Engineer: This site on a CoA-binding domain-containing protein mixes prolines and aromatic rings with lysines, so a binder has to cover nonpolar surface while accommodating positive charge. Our binder is a nanobody, numbered sequentially along its chain.

The target is: MNFKLFLDKKNVIAVVGASDNREKYGNIIYRDLRSSNYKVFPVNPKVEIVEGDKCYYTLSEIPIKVSVVNTVVPPFVTEQIVKECKELGIDKVWMQPGSESEKAIAFCKENGIDVIYENCIMTQRRLLEAEQETKTC

The starting binder is: QVQLQESGGGLVQAGGSLRLSCAASGTTLSENANGWYRQAPGKERELVAGIDDDDIPYYADSVKSRFTISRDNAKNTVYLQMNSLKPEDTAVYYCAAERIGHFASTYWGQGTQVTVSS

Backbone model:
């Protein structure tokens, strides 16, 4: 899995399943990425505001091109999201633990969408940034 | 221990209705995503309807507008209302409870048979 490709600061990340409940992973991940200087957008059809930011109903409503989708939703929702990614030309999908679907992973691979699964984006971000800090010294 | 118990299946004529129930113990369904899946003979199990932990419902295209998923938190029960049933809806229907977090867990019921005669 190519974590560096997905965690490049040039990516525009959508957190699908972002939440206004600070105890849910959709909120924790959104806050983590925002505080780490990623350009990130929250997506949840039931929520209007996440951490003071506009939350979008769908991926297509985000006003700039999204390059990475991080799913924090049930597997059956992930199956729909990857179809939307194909339609929108989004070529990187990161499925959080518990958001994975075998069908969704297969769909990504069949359609040229790079996919990460079984890995927490926050954990891998922290590990990658620690490695890069030692290199700049 | 998590247990899911389906009920409400049976034999029904095409165009008829059934309501499936899934009662849970050992977990709080409102803290889970819940799904109804079905498996017809010789086919793979497929999603029919789901409801996430924010109460957002999802439906397979083949059942959209005919089926309704709902959840009663007081009874710790998820329902599938099936209207305008067709012979191709014949399958074993399974309830699932799915967790998203540090540890992914999926719990399945035993299944209930739905048979739609023409």
């Amino acid at each position: 899995m190519n974590f560096k490709l997905f965690l490049d600061k040039k990516n525009v990340i959508a957190v699908v399943g972002a939440s206004d409940n600070r105890e849910k992973y959709g909120n924790i991940i959104y806050r983590d990425l925002r505080s780490s200087n990623y350009k990130v957008f929250p997506v949840n059809p039931k929520v209007e505001i996440v951490e003071g930011d506009k939350c979008y109903y769908t991926l297509s409503e985000i006003p700039i091109k999204v390059s990475v989708v991080n799913t924090v939703v049930p597997p059956f929702v992930t199956e729909q999201i990857v179809k939307e990614c194909k339609e929108l030309g989004i070529d990187k999908v990161w499925m959080q633990p518990g958001s994975e679907s075998e069908k969704a992973i297969a769909f990504c691979k069949e359609n040229g969408i790079d996919v990460i699964y079984e890995n927490c984006i926050m954990t891998q971000r922290r590990l990658l940034e620690a490695e890069q800090e030692t290199k700049t010294c | 221990q998590v247990q899911l118990q389906e009920s409400g299946g049976g034999l029904v004529q095409a165009g008829g209705s059934l309501r499936l129930s899934c009662a849970a113990s050992g977990t709080t369904l409102s803290e889970n995503a819940n799904g109804w899946y079905r498996q017809a003979p010789g086919k793979e199990r497929e999603l029919v309807a789901g409801i996430d932990d924010d109460d957002i419902p999802y439906y397979a295209d083949s059942v959209k507008s005919r089926f309704t998923i709902s959840r009663d938190n007081a009874k710790n029960t998820v329902y599938l209302q099936m209207n305008s049933l067709k012979p191709e809806d014949t399958a074993v229907y399974y309830c699932a409870a799915e967790r998203i977090g540090h540890f992914a867990s999926t719990y399945w019921g035993q299944g209930t048979q739905v048979t739609v005669s023409s």

Analyst: Every structure and binding effect discussed here is computed rather than measured. At the start, the binder's CDR2 reaches target K24, N44, K46, P74, F76 and V77. Its CDR3 covers target Y25, V73, P74, P97 and G98.

Engineer: The first step changes the binder from N to F at position 34 and I to F at position 51. What happens?

Analyst: The modelled interaction gets weaker. Binder N34 in CDR1 and I51 in CDR2 only graze target F76. The mutant cannot be placed reliably, so contacts offer no explanation. The starting design remains the current lead.

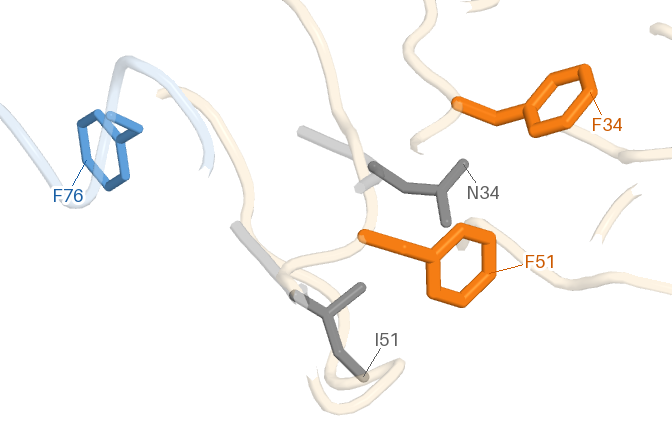
Binder N to F at position 34 and I to F at position 51 near target F76, with old side chains gray, new ones orange and target residues blue. In every panel, a dashed line is a polar contact in that particular model; the text counts only contacts that most of the models share.

Engineer: What about I to L at position 56 with H to P at position 102?

Analyst: The modelled interaction strengthens, and both mutations enter the current lead. Binder residue 56 shifts from target K46 to P45, while proline takes over histidine's contact with target Y25. Proline rings often sit well against aromatic faces, but either mutation could be responsible.

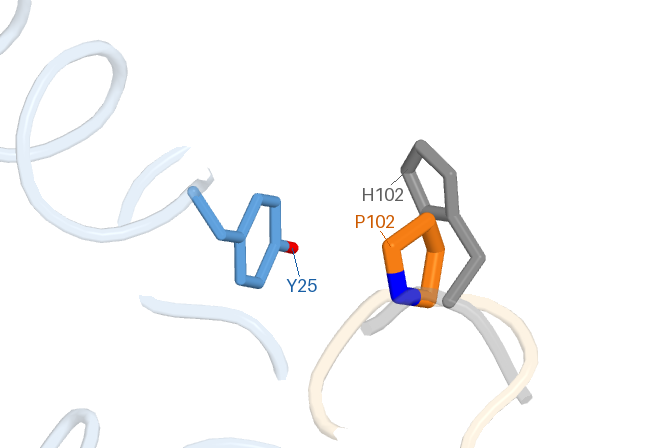
Binder H to P at position 102 beside target Y25.

Engineer: And I to V at position 100, in CDR3?

Analyst: Predicted strength is about the same, so isoleucine stays. It touches target Y25, V72, V73, P74 and G98. Valine, a carbon smaller, lets go of Y25 and P74 at no apparent cost.

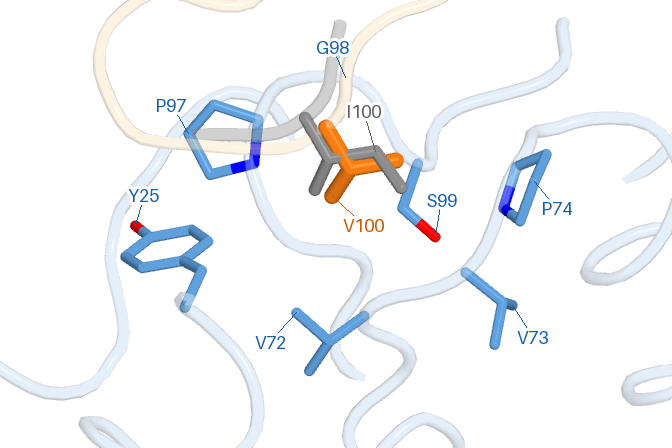
Binder I to V at position 100 among target Y25, V72, V73, P74 and G98.

Engineer: What does E to H at position 98 do?

Analyst: It makes the modelled interaction much stronger and joins the current lead. Glutamate at this CDR3 position rests against target P75, whereas histidine reaches F76 too. A largely neutral aromatic ring probably suits these nonpolar rings better than a carboxylate, which is costly to remove from water.

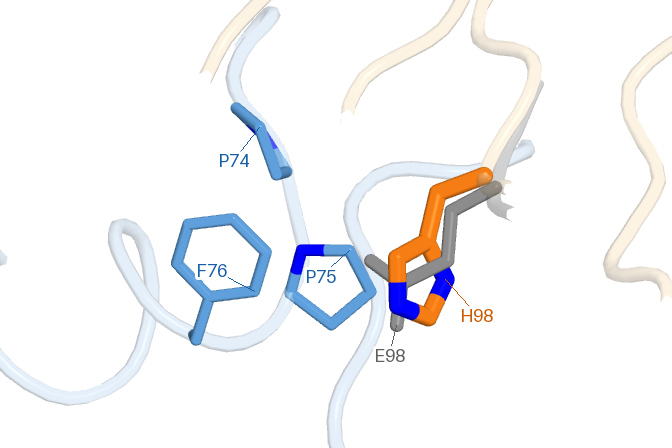
Binder E to H at position 98 beside target P74, P75 and F76.

Engineer: With that histidine present, how does I to V at position 100 fare?

Analyst: Again the modelled interaction hardly changes, and the current lead keeps isoleucine. Valine retains target V72 and G98 but trades Y25, V73 and P74 for S99. Binder R45 also gains a backbone hydrogen bond with target K103, without evident net benefit.

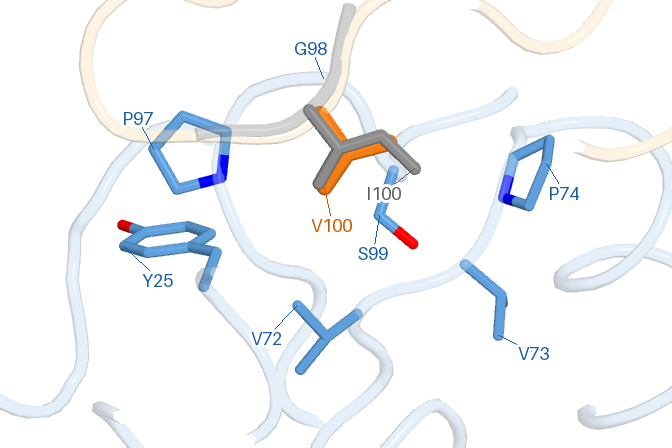
Binder I to V at position 100 among target Y25, V72, G98 and S99.

Engineer: Take D to L at position 52, in CDR2.

Analyst: Predicted binding holds level, so the mutation is set aside. Aspartate touches target P74, and leucine adds F76. Binder Y58 gains target Q80 and binder H98 gains target P74, but binder A33 leaves target F76 and binder D54 loses a salt bridge to target K24. These changes may cancel.

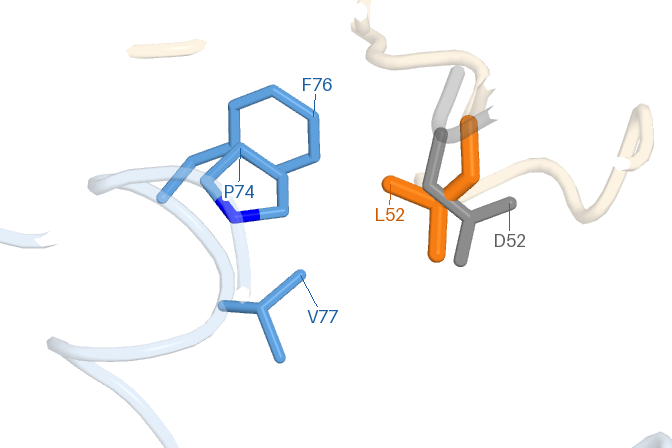
Binder D to L at position 52 near target P74, F76 and V77.

Engineer: How about A to L at position 33 with L to F at position 56?

Analyst: The modelled interaction becomes much weaker. Both larger side chains reach less: binder residue 33 keeps target P74 but loses F76, and binder residue 56 keeps target K46 but loses P45. Binder I100 also leaves target P74. Bulk may shift the fit, and new salt bridges from binder D52 and D54 to target K46 do not compensate.

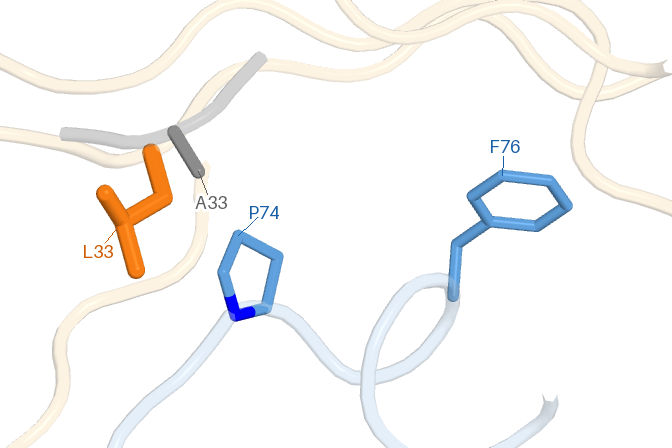
Binder A to L at position 33 beside target P74 and F76.

Engineer: What follows from N to L at position 34 and G to N at position 101?

Analyst: A weaker modelled interaction. Binder residue 34 still just brushes target F76. In CDR3, glycine lightly touches target Y25 and P97, while asparagine lies against Y25 and hydrogen-bonds to its backbone. Binder P102 loses that tyrosine, so the new contact may displace a useful one, though the mutations are not separated.

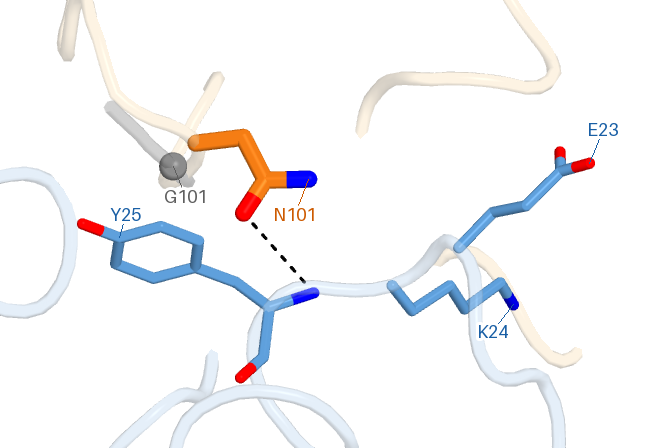
Binder G to N at position 101 near target E23, K24 and Y25.

Engineer: And H to R at position 98?

Analyst: That greatly weakens the modelled interaction. Arginine keeps target P75 and hydrogen-bonds to the backbone of target G98, but gives up F76. Binder I100 also loses target Y25, V72 and G98. The long, charged side chain appears to disrupt nonpolar contacts worth more than its hydrogen bond.

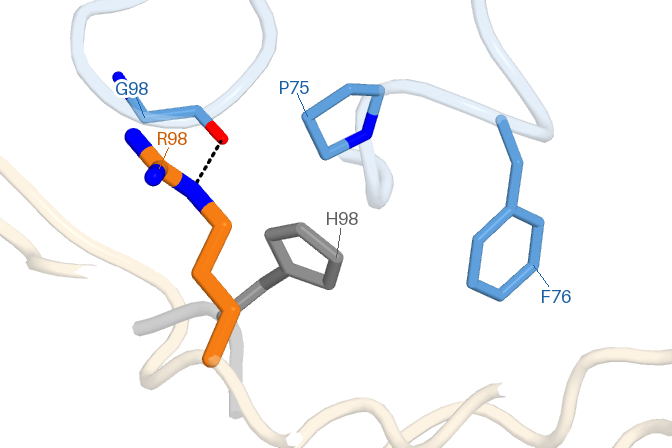
Binder H to R at position 98 with target P75, F76 and G98.

Engineer: This step pairs D to I at position 52 with G to P at position 101.

Analyst: The modelled interaction is far weaker. Binder I52 adds target F76 to P74, and binder P101 presses on target Y25 and P97, while binder I100 loses target Y25 and V72. The changes around position 52 resemble those tolerated with leucine, so proline's rigid backbone is a plausible but unproven cause.

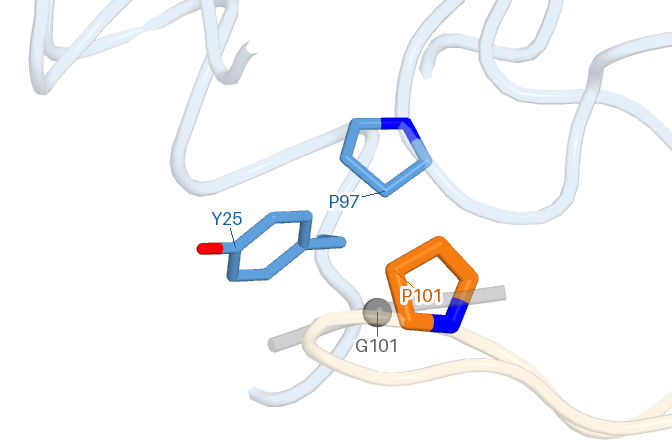
Binder G to P at position 101 beside target Y25 and P97.

Engineer: What of A to V at position 33, I to F at position 51 and H to G at position 98?

Analyst: Together they weaken the modelled interaction sharply, and no dependable bound arrangement emerges. Glycine removes the binder ring that meets target P75 and F76, while the other mutations add bulk near F76. Their shares of the loss are unknown.

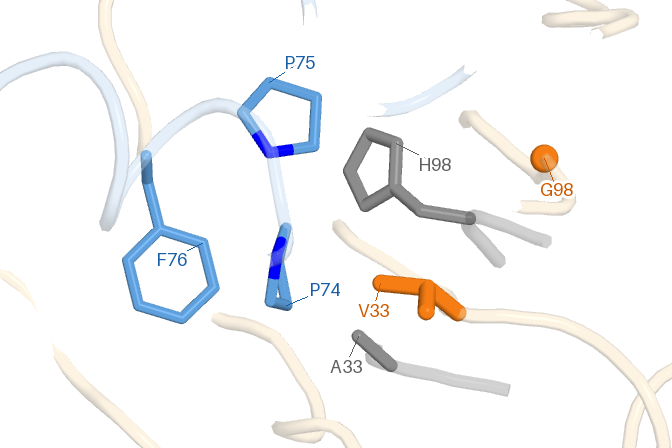
Binder A to V at position 33 and H to G at position 98 near target P74, P75 and F76.

Engineer: Suppose D to L at position 52 and I to V at position 100 come with F to G at position 103.

Analyst: The modelled interaction gets stronger, and all three pass into the current lead. Binder L52 adds target F76 to P74, while binder V100 settles against target V72, G98 and S99. Binder residue 103 has no lasting target contact before or after, but binder G101 gains a hydrogen bond to target P97, backbone to backbone. Since the first two mutations are neutral alone, the new glycine may help the loop adjust, or the combination may matter.

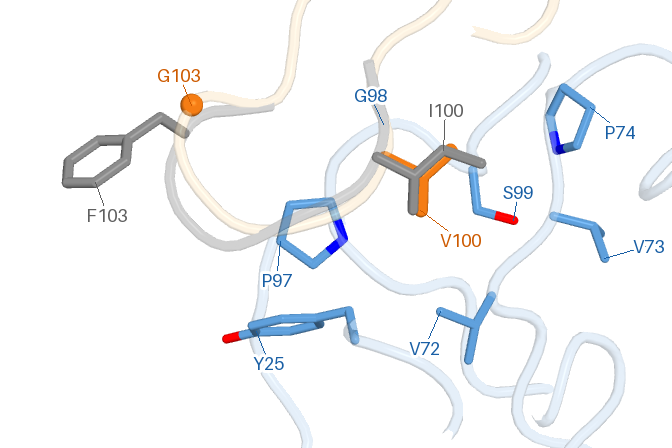
Binder I to V at position 100 and F to G at position 103, with target V72, P97, G98 and S99.

Engineer: Now A to Y at position 33, N to I at position 34 and G to D at position 101?

Analyst: Predicted binding weakens. Binder residue 33 keeps target P74 but loses F76, which binder residue 34 still only skims. Binder D101 retains the backbone bond, lies against target Y25 and P97, and hydrogen-bonds to Q96. These contacts single out no cause.

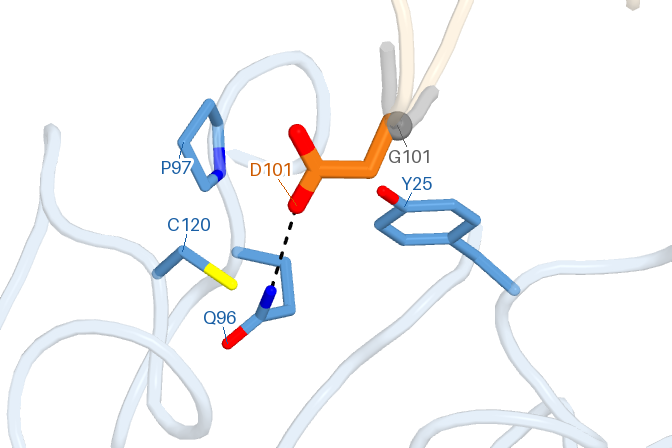
Binder G to D at position 101 among target Y25, Q96, P97 and C120.

Engineer: How do A to G at position 33 and S to H at position 105 fare?

Analyst: They strengthen the modelled interaction and are carried forward. Alanine touches target P74 and F76, whereas glycine scarcely reaches P74. Binder residue 105, in CDR3, makes no persistent target contact either way. Binder L52 gains target V77, perhaps because removing a methyl group makes room, but neither mutation can be credited alone.

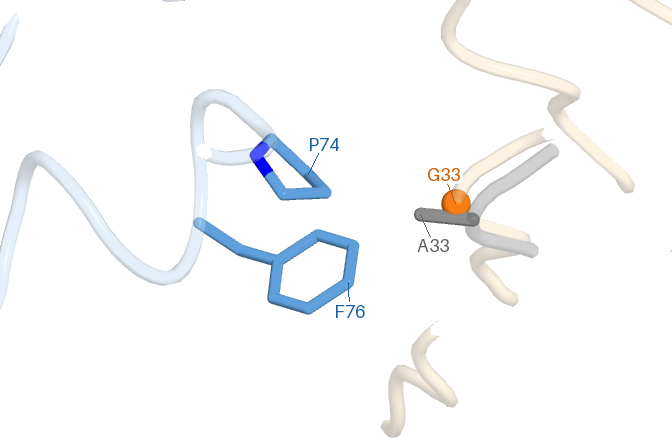
Binder A to G at position 33 beside target P74 and F76.

Engineer: Consider L to W at position 56 with V to M at position 100.

Analyst: The modelled interaction comes out much weaker. Binder W56 extends from target K46 to target P45 and Y57. Binder M100 keeps target V72 and G98 and exchanges S99 for V73 and P74. The broader contact does not explain the loss, although crowding is possible.

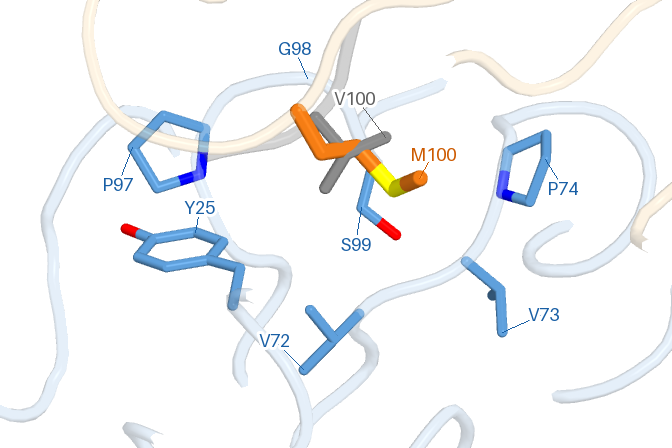
Binder V to M at position 100 among target V72, V73, P74, G98 and S99.

Engineer: What does G to D at position 101 do alone?

Analyst: It weakens the modelled interaction. The backbone bond to target P97 survives, and aspartate again adds contact with target Y25 and P97 and a hydrogen bond to Q96. Partly burying a charge, or losing glycine's backbone freedom, may outweigh those gains.

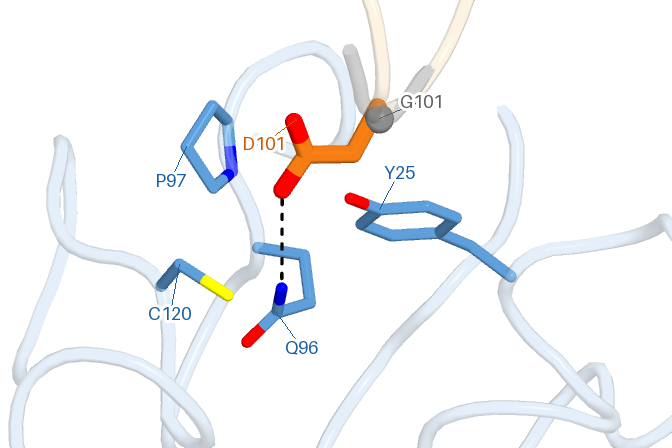
Binder G to D at position 101 near target Y25, Q96 and P97.

Engineer: And D to T at position 53 with Y to W at position 58?

Analyst: Predicted binding is weaker with this CDR2 pair. Threonine forfeits binder D53's salt bridge to target K24, and tryptophan keeps target F76 but swaps V77 for Q80. Losing either the charge pair or the nonpolar contact could account for it.

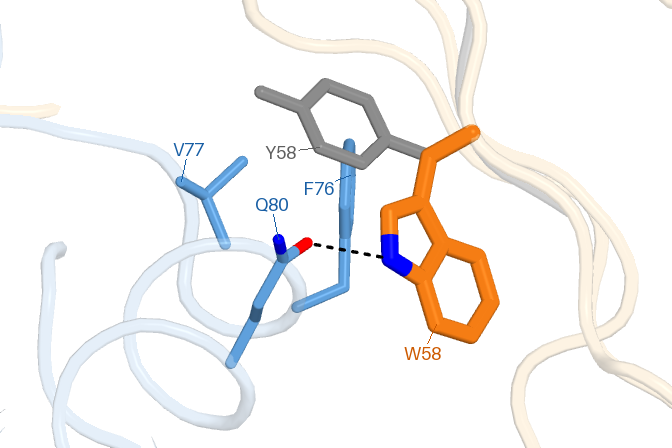
Binder Y to W at position 58 beside target F76, V77 and Q80.

Engineer: What about N to D at position 34, L to I at position 56 and H to D at position 98?

Analyst: The modelled interaction weakens greatly. Binder D98 keeps target P74 and P75 but loses F76, which binder residue 34 still only grazes. Binder I56 leaves target K46 and hardly reaches P45. Carboxylates probably suit the patch around target F76 poorly, as the earlier glutamate suggests, though nothing is isolated here.

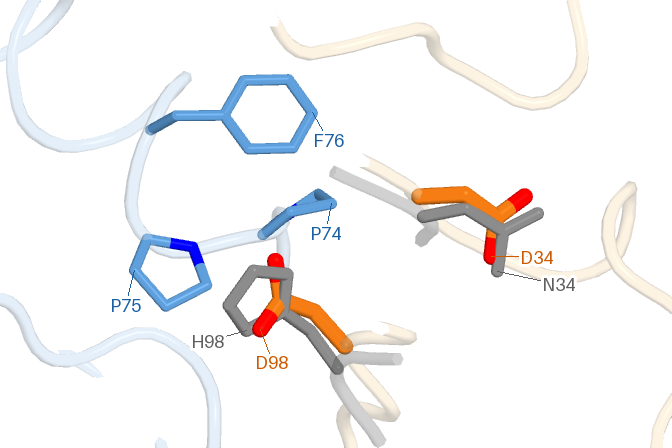
Binder H to D at position 98 and N to D at position 34 near target P74, P75 and F76.

Engineer: Which design is best overall?

Analyst: The current lead, carrying G33, L52, L56, H98, V100, P102, G103 and H105. Its modelled interaction is much stronger than the starting design's, and its interface is confidently predicted.

Its sequence is: QVQLQESGGGLVQAGGSLRLSCAASGTTLSENGNGWYRQAPGKERELVAGILDDDLPYYADSVKSRFTISRDNAKNTVYLQMNSLKPEDTAVYYCAAHRVGPGAHTYWGQGTQVTVSS

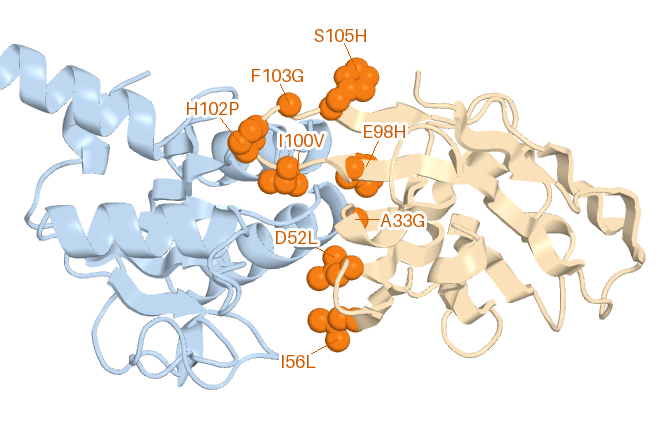
The whole final complex, with target pale blue, binder pale orange and side chains that differ from the start as orange spheres.

Engineer: So what does this target want from a binder?

Analyst: The predictions favor uncharged cover over target P74 to V77. Histidine at binder position 98 has the clearest support, with binder L47, L52 and Y58 sharing that patch. In CDR3, they favor valine or isoleucine at 100 against target V72 and G98, glycine at 101 beside target P97, and proline at 102 against target Y25. Near the lysines, binder D53 pairs with target K24, while binder D54 and L56 meet target K46. Binder G33, L52, L56, P102, G103 and H105 show gains only in combinations.

The predictions disfavor charge at binder position 98 and replacing glycine at 101. Less certainly, they disfavor extra bulk at 33, 51 and 56, and replacing N34. On this surface, added contacts often accompany weaker predicted binding, so a side chain's fit with its neighbors appears to matter more than its reach.